Target, a cupin domain-containing protein from Pirellulaceae: MNLGNTSEDVISISTTGEWPDAVRSEVLLKSDRLRVVRIVMAAGACLKEHSAPGDLLVQCCQGKVAFSLGQKLHTLEPGQLIFVPDRLAHAVEAIENAQLLLTIALDS

Starting design, a 94-residue minibinder: MKVHTVWIEATDKETGKTILFPLTIEYDEETQKAIFILQKLSPEPNGSGESSLEIPATKEEAGKIYKEIADEIVEENKDNFEVEVLGNPLDFLN

The site spanned strands and loops of the target. In the starting design, binder Thr5 and Trp7 lay along the target loop from His50 to Pro53, while binder Thr18, Leu20 and Leu41 met a strand carrying target Val23, Ser25 and Val27. Binder Glu9 and Glu84 formed salt bridges with target Lys30 and Arg35, as did binder Glu50 with target Lys48.

All structures and binding effects here were computed by a predictive model, and none was measured. Each round mutated the best design so far, called the template.

## Round 1: L41Y/E84I

Variant L41Y/E84I, assessed against the target, showed a predicted loss in affinity and was dropped. On binder strand 3, Tyr41 kept leucine's contacts with target Val23, Ser25 and Leu47 and reached Arg24, but lost the backbone hydrogen bond to Ser25. On strand 5, neutral Ile84 could not replace the salt bridges to target Lys30 and Arg35. Either mutation could have been responsible.

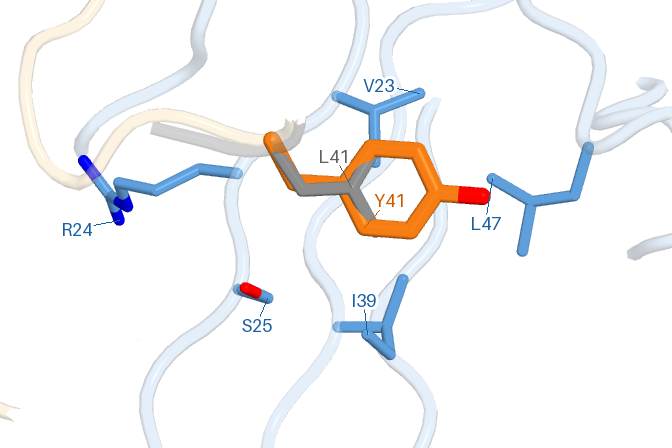
L41Y near target Val23, Arg24, Ser25 and Leu47, with the old side chain gray, the new one orange and target residues blue. Dashes in these pictures mark polar contacts in a single prediction; the description keeps to bonds found in a majority of the models.

## Round 2: T5S/I69L

With T5S/I69L in place, the binder was predicted to bind better, and it became the template. Ser5, on strand 1, kept threonine's hydrogen bonds to target Ser51 but no longer touched target His50, which now met binder Val3 and Pro22. Binder Trp7 also gained contact with target Ala52. Removing the methyl group may have let the strand settle against this loop, although Leu69, on the helix and away from the target, could have contributed indirectly.

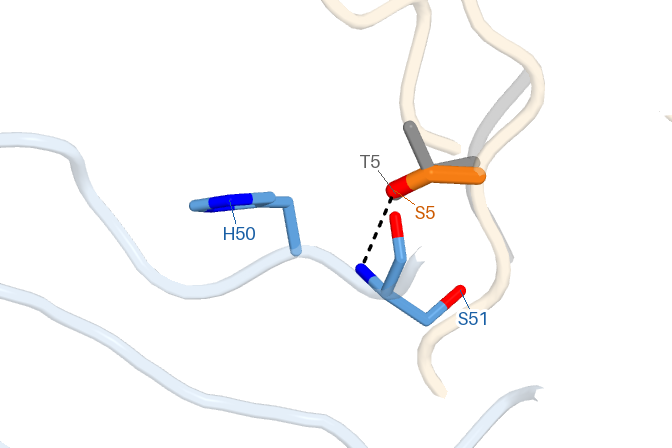
T5S beside target His50 and Ser51.

## Round 3: P43W/E82V

P43W/E82V was expected to leave affinity about the same, so the template stayed. Binder loop residue Pro43 had only grazed target Arg24, whereas Trp43 hydrogen-bonded to it through the backbone. Binder position 82 had no stable contact in either form. New contacts from binder Gln39 and Ser42 may have been offset by those lost at target Lys48, His50 and Ala52.

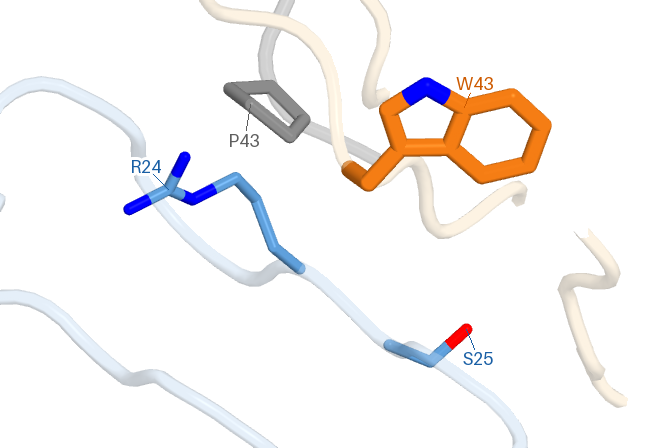
P43W near target Arg24 and Ser25, with the old binder laid onto the new pose.

## Round 4: L41Y/L86F

The L41Y/L86F variant's predicted affinity decreased, and it was set aside. Binder Tyr41 touched the same residues as leucine, while Phe86 added target Pro53 to its contacts with Arg35 and Leu106. However, binder Thr18 and Leu20 lost their backbone hydrogen bonds to target Val27 and Ser25. One or both bulky rings may have shifted the binder enough to loosen strand 2.

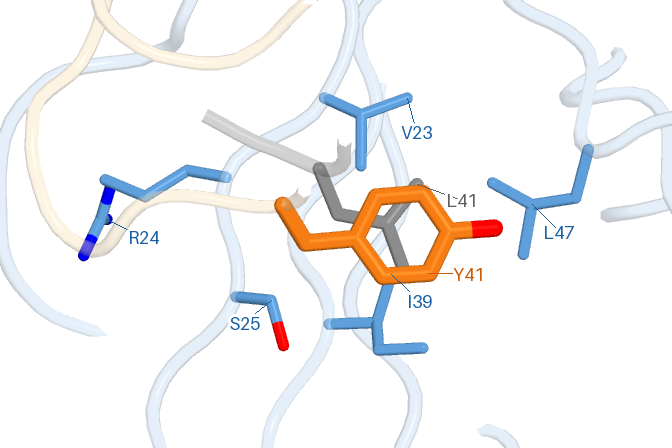
L41Y among target Val23, Arg24, Ser25, Ile39 and Leu47.

## Round 5: E9K/S42R

On evaluation, E9K/S42R was predicted to bind far more weakly than the template and was discarded. Binder Glu9 had paired with target Lys30 and Arg35, while Ser42 had only brushed target Val23 and Arg24. The variant could not be placed reliably, so its contacts were unknown. Both mutations put positive charge near basic target residues, making repulsion a plausible cause.

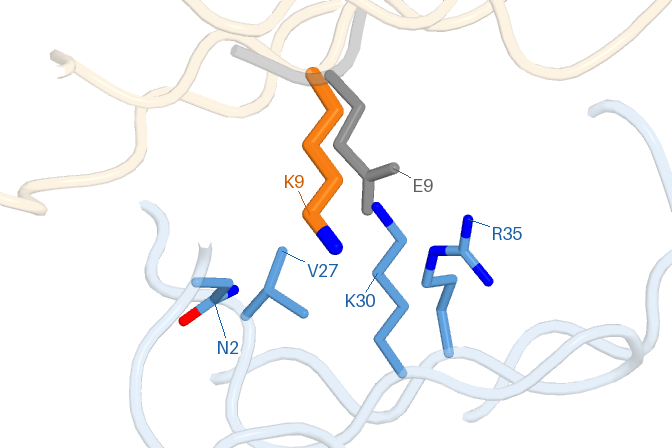
E9K near target Lys30 and Arg35, with the variant laid onto the earlier design's pose.

## Round 6: E26R/L86M

Variant E26R/L86M gave a computed loss in affinity and was not kept. Binder Arg26 formed a salt bridge with target Glu49, which the glutamate had hardly reached, and Met86 added contact with target Pro53. Meanwhile, binder Glu84 lost its bridge to target Arg35, and binder Pro22 came away from target His50. Those losses may have outweighed the new charge pair.

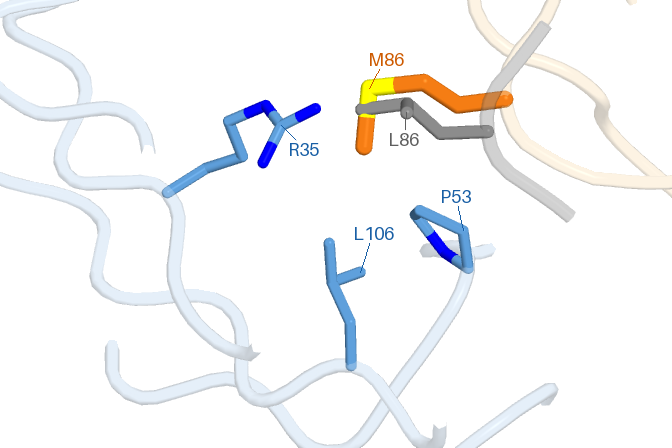
L86M beside target Arg35, Pro53 and Leu106.

## Round 7: S5T/E84D

With S5T/E84D, modelled binding was worse, and the template stood. Restored Thr5 again touched target His50, and the contacts that binder Val3, Trp7 and Pro22 had gained in round 2 disappeared. Binder Asp84, a methylene shorter than glutamate, reached target Lys30 but no longer bridged to Arg35. Crowding at the loop and shorter reach were both plausible costs.

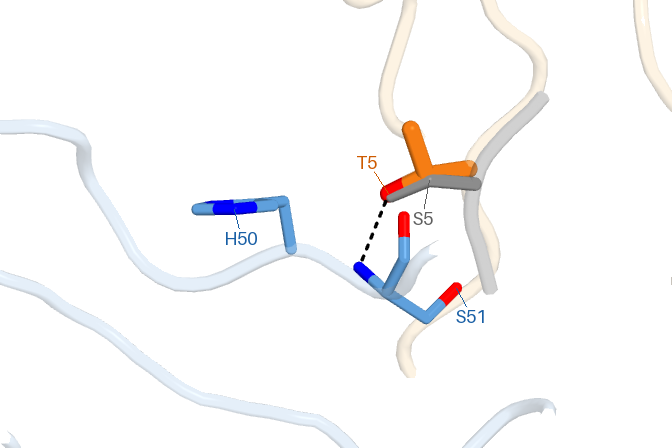
S5T next to target His50 and Ser51.

## Round 8: L20G/P43S

L20G/P43S was expected to lower affinity and was dropped. On strand 2, binder Leu20 had rested against target Val27 and made a backbone hydrogen bond to Ser25, but glycine scarcely touched either. Binder Ser43 gained a backbone bond to target Ser25, while Glu84 lost its bridge to target Lys30. Glycine removes nonpolar surface and tends to destabilize strands, which may explain the result.

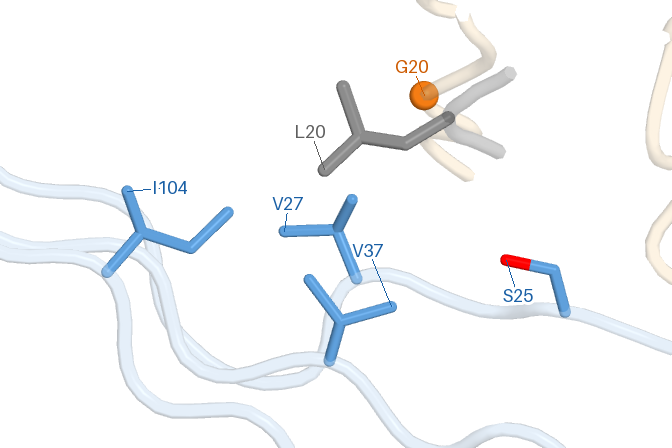
L20G facing target Ser25, Val27, Val37 and Ile104.

## Round 9: V3A/E82R

The V3A/E82R variant's computed affinity fell sharply, and neither mutation was kept. On strand 1, binder Val3 had touched target Glu49, His50 and Ala89, whereas the smaller alanine reached only Glu49. Binder Arg82, like the glutamate before it, made no lasting contact. Lost packing was the visible cost, but the charge reversal might also have disfavored approach to the target's basic residues.

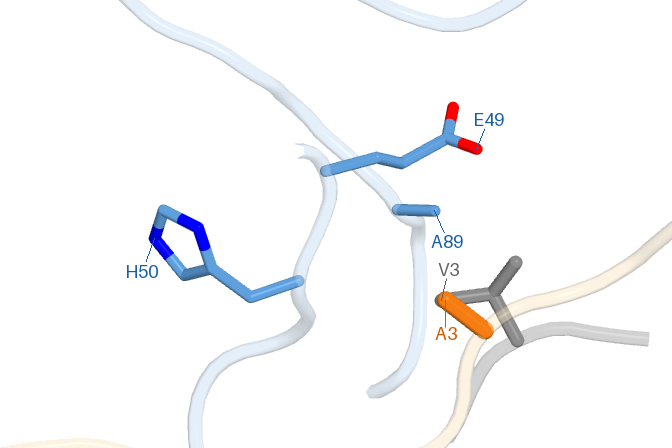
V3A near target Glu49, His50 and Ala89.

## Round 10: E50S

Evaluated alone, E50S was predicted to bind about as strongly as the template, which was retained. On strand 4, binder Glu50 had lain against target Lys48 and formed a salt bridge, and serine did neither. The pair apparently contributed little, as often happens when water competes for charged groups.

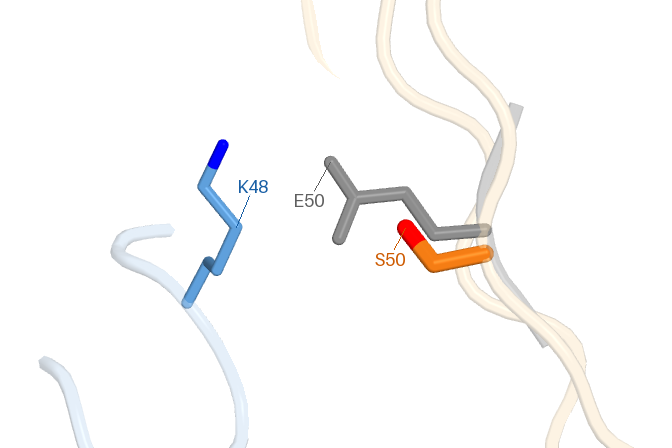
E50S beside target Lys48.

## Round 11: P22A/E26D

Variant P22A/E26D showed a predicted loss in affinity and was set aside. Both strand 2 side chains became smaller: binder Ala22 lost proline's contact with target His50, and Asp26 lost a marginal one with target Glu49. The backbone hydrogen bonds from binder Thr18 and Leu20 also disappeared, suggesting that much of the strand sat less snugly.

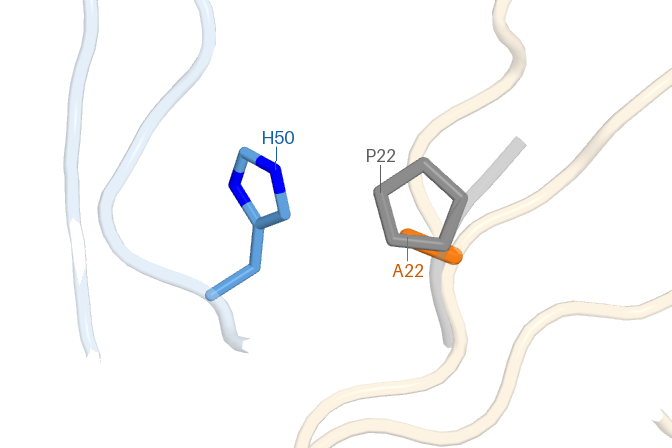
P22A next to target His50.

## Round 12: T18S/L86E

With T18S/L86E in place, the binder was predicted to bind worse, so the template was unchanged. Binder Ser18 still touched target Val27 but lost the backbone hydrogen bond, perhaps because serine favors strand geometry less than threonine does. Binder Glu86 gained a salt bridge to target Arg35 and contact with Pro53 but left Leu106. As in round 6, a new charge pair did not ensure a gain.

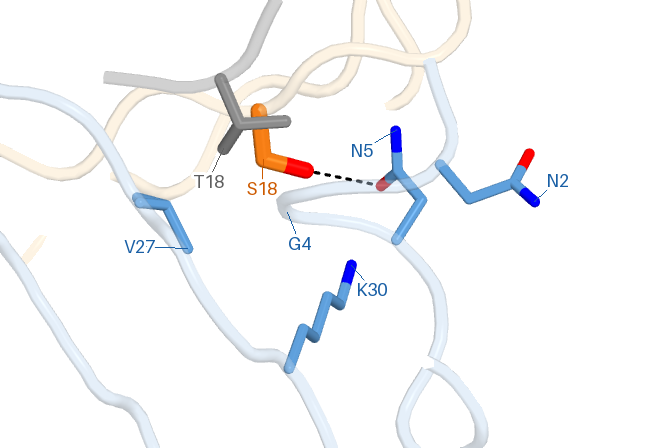
T18S near target Val27 and Lys30.

## Round 13: L20K/E50Q

L20K/E50Q was expected to lower affinity greatly and was discarded. No dependable bound structure emerged, so new contacts could not be read. Because binder Glu50 had given up its charge harmlessly in round 10, Lys20 was the likelier cause. It would have placed a charge where leucine had covered the nonpolar target Val27.

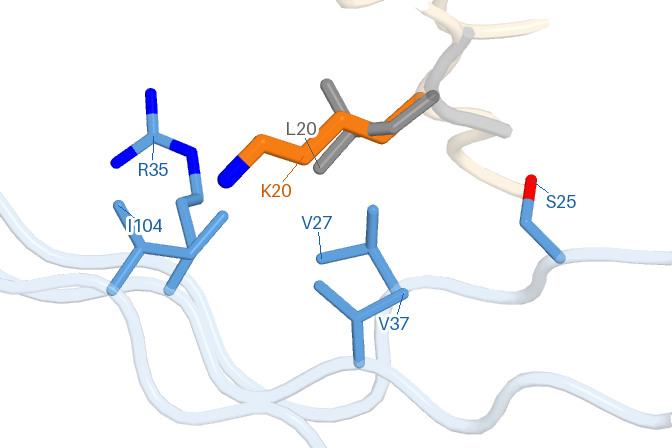
L20K near target Val27, Arg35, Val37 and Ile104, with the variant laid onto the earlier design's pose.

## Round 14: P56E/Y66F

The P56E/Y66F variant's predicted affinity increased, and it became the template. Neither binder position 56, on strand 4, nor 66, on the helix, touched the target consistently before or after. Binder Leu86 gained contact with target Pro53, but that had also occurred in poorer variants, so the contacts did not explain the gain. Relieving a strand of proline or removing the tyrosine hydroxyl may have helped the binder's own fold.

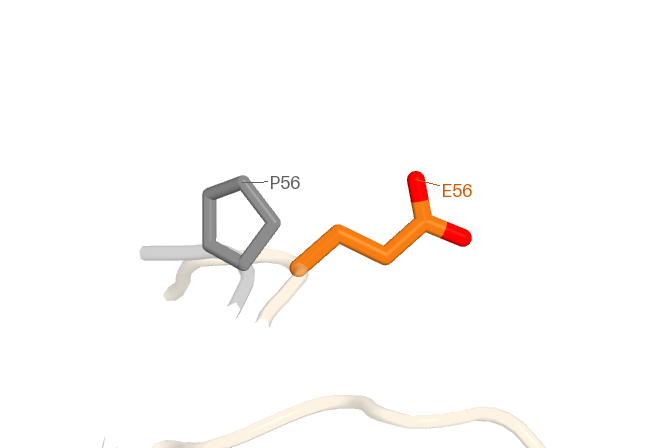
P56E, with no target residue close enough to be drawn.

## Round 15: P22I

On evaluation, P22I was predicted to bind more strongly than the template and replaced it. By this stage binder Pro22 had no persistent target contact, whereas Ile22 lay against target His50. Binder Trp7 lost its own contact with that histidine, and Glu9 stopped leaning on target Lys30. Isoleucine probably helped by offering more nonpolar surface and suiting a strand better than proline.

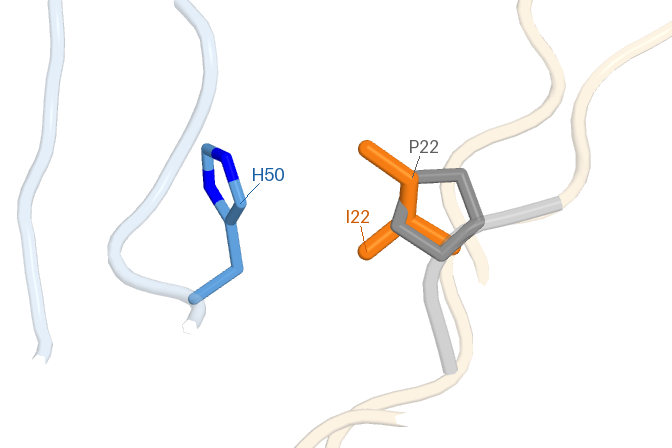
P22I beside target His50.

## Round 16: S5N

Variant S5N gave a modelled loss in affinity and was dropped. Binder Asn5 hydrogen-bonded to target Ser51 through its side chain, but lost serine's close packing and the bond from its own backbone. Binder Val3 also left target Ala89, and Thr18 lost a hydrogen bond to target Lys30. The larger amide probably fitted this close approach less well.

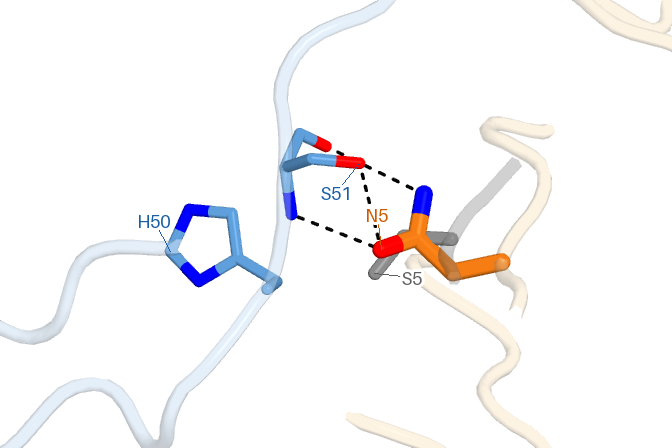
S5N near target His50 and Ser51.

## Round 17: P43L

P43L was expected to lower affinity and was not carried forward. Where proline had only skimmed the target, binder Leu43 touched target Arg24 and Glu26 and made a backbone hydrogen bond with Ser25. In exchange, binder Leu41 and Pro45 lost their backbone bonds to target Ser25 and Asp21, and Thr18 lost its bond to target Lys30. Leucine may have pulled the loop out of position, although proline did not seem essential, given round 3.

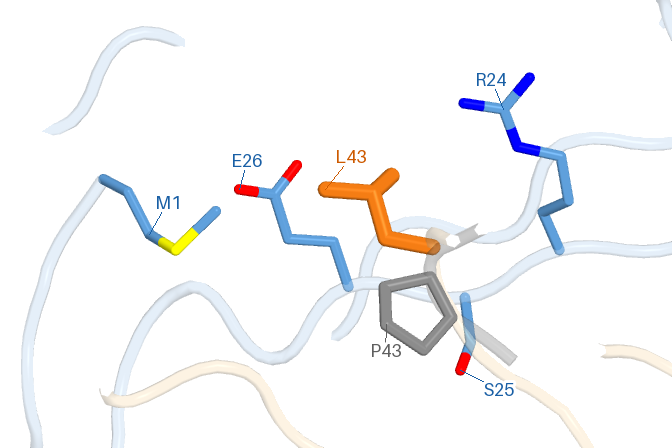
P43L beside target Arg24, Ser25 and Glu26.

## The resulting design

The best design came from round 15 and carried T5S/P22I/P56E/Y66F/I69L. It was predicted to bind far better than the starting design, with a confidently modelled interface.

Final sequence: MKVHSVWIEATDKETGKTILFILTIEYDEETQKAIFILQKLSPEPNGSGESSLEIEATKEEAGKIFKELADEIVEENKDNFEVEVLGNPLDFLN

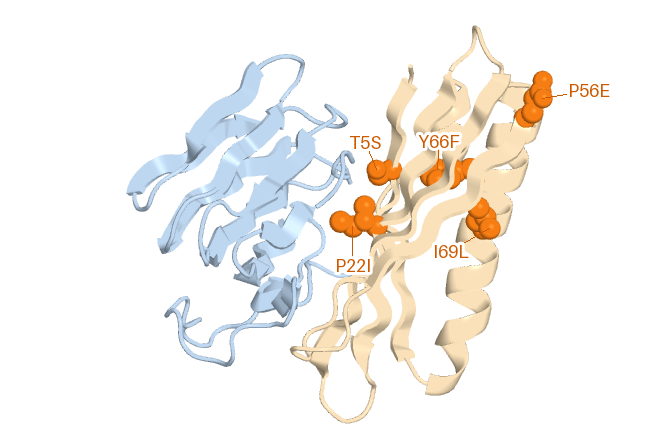
The whole final complex, with the target pale blue, the binder pale orange and side chains that differ from the start as orange spheres.

## What the target wants

At the target's His50 to Pro53 loop, the predictions favored a small polar residue surrounded by hydrophobic ones. Binder Ser5 hydrogen-bonded to target Ser51, binder Val3 and Ile22 covered target His50, and binder Trp7 lay against target Ala52, Pro53 and Ile104. Single mutations supported serine over asparagine at position 5 and isoleucine over proline at 22. Most other preferences rested on paired mutations and were less certain.

Near target Lys30 and Arg35, the predictions favored glutamates at binder positions 9 and 84, both finally bridged to Arg35, with Leu86 alongside. Along target Asp21 to Val27, they favored keeping binder Thr18, Leu20 and Leu41 and the backbone hydrogen bonds of the loop after Leu41. The salt bridge from binder Glu50 appeared dispensable.

The predictions argued against positive charge at binder positions 9 and 20, smaller side chains at 3, 20 and 22, and aromatic rings at 41 and 86. New salt bridges or loop contacts brought no predicted benefit when existing contacts were lost with them.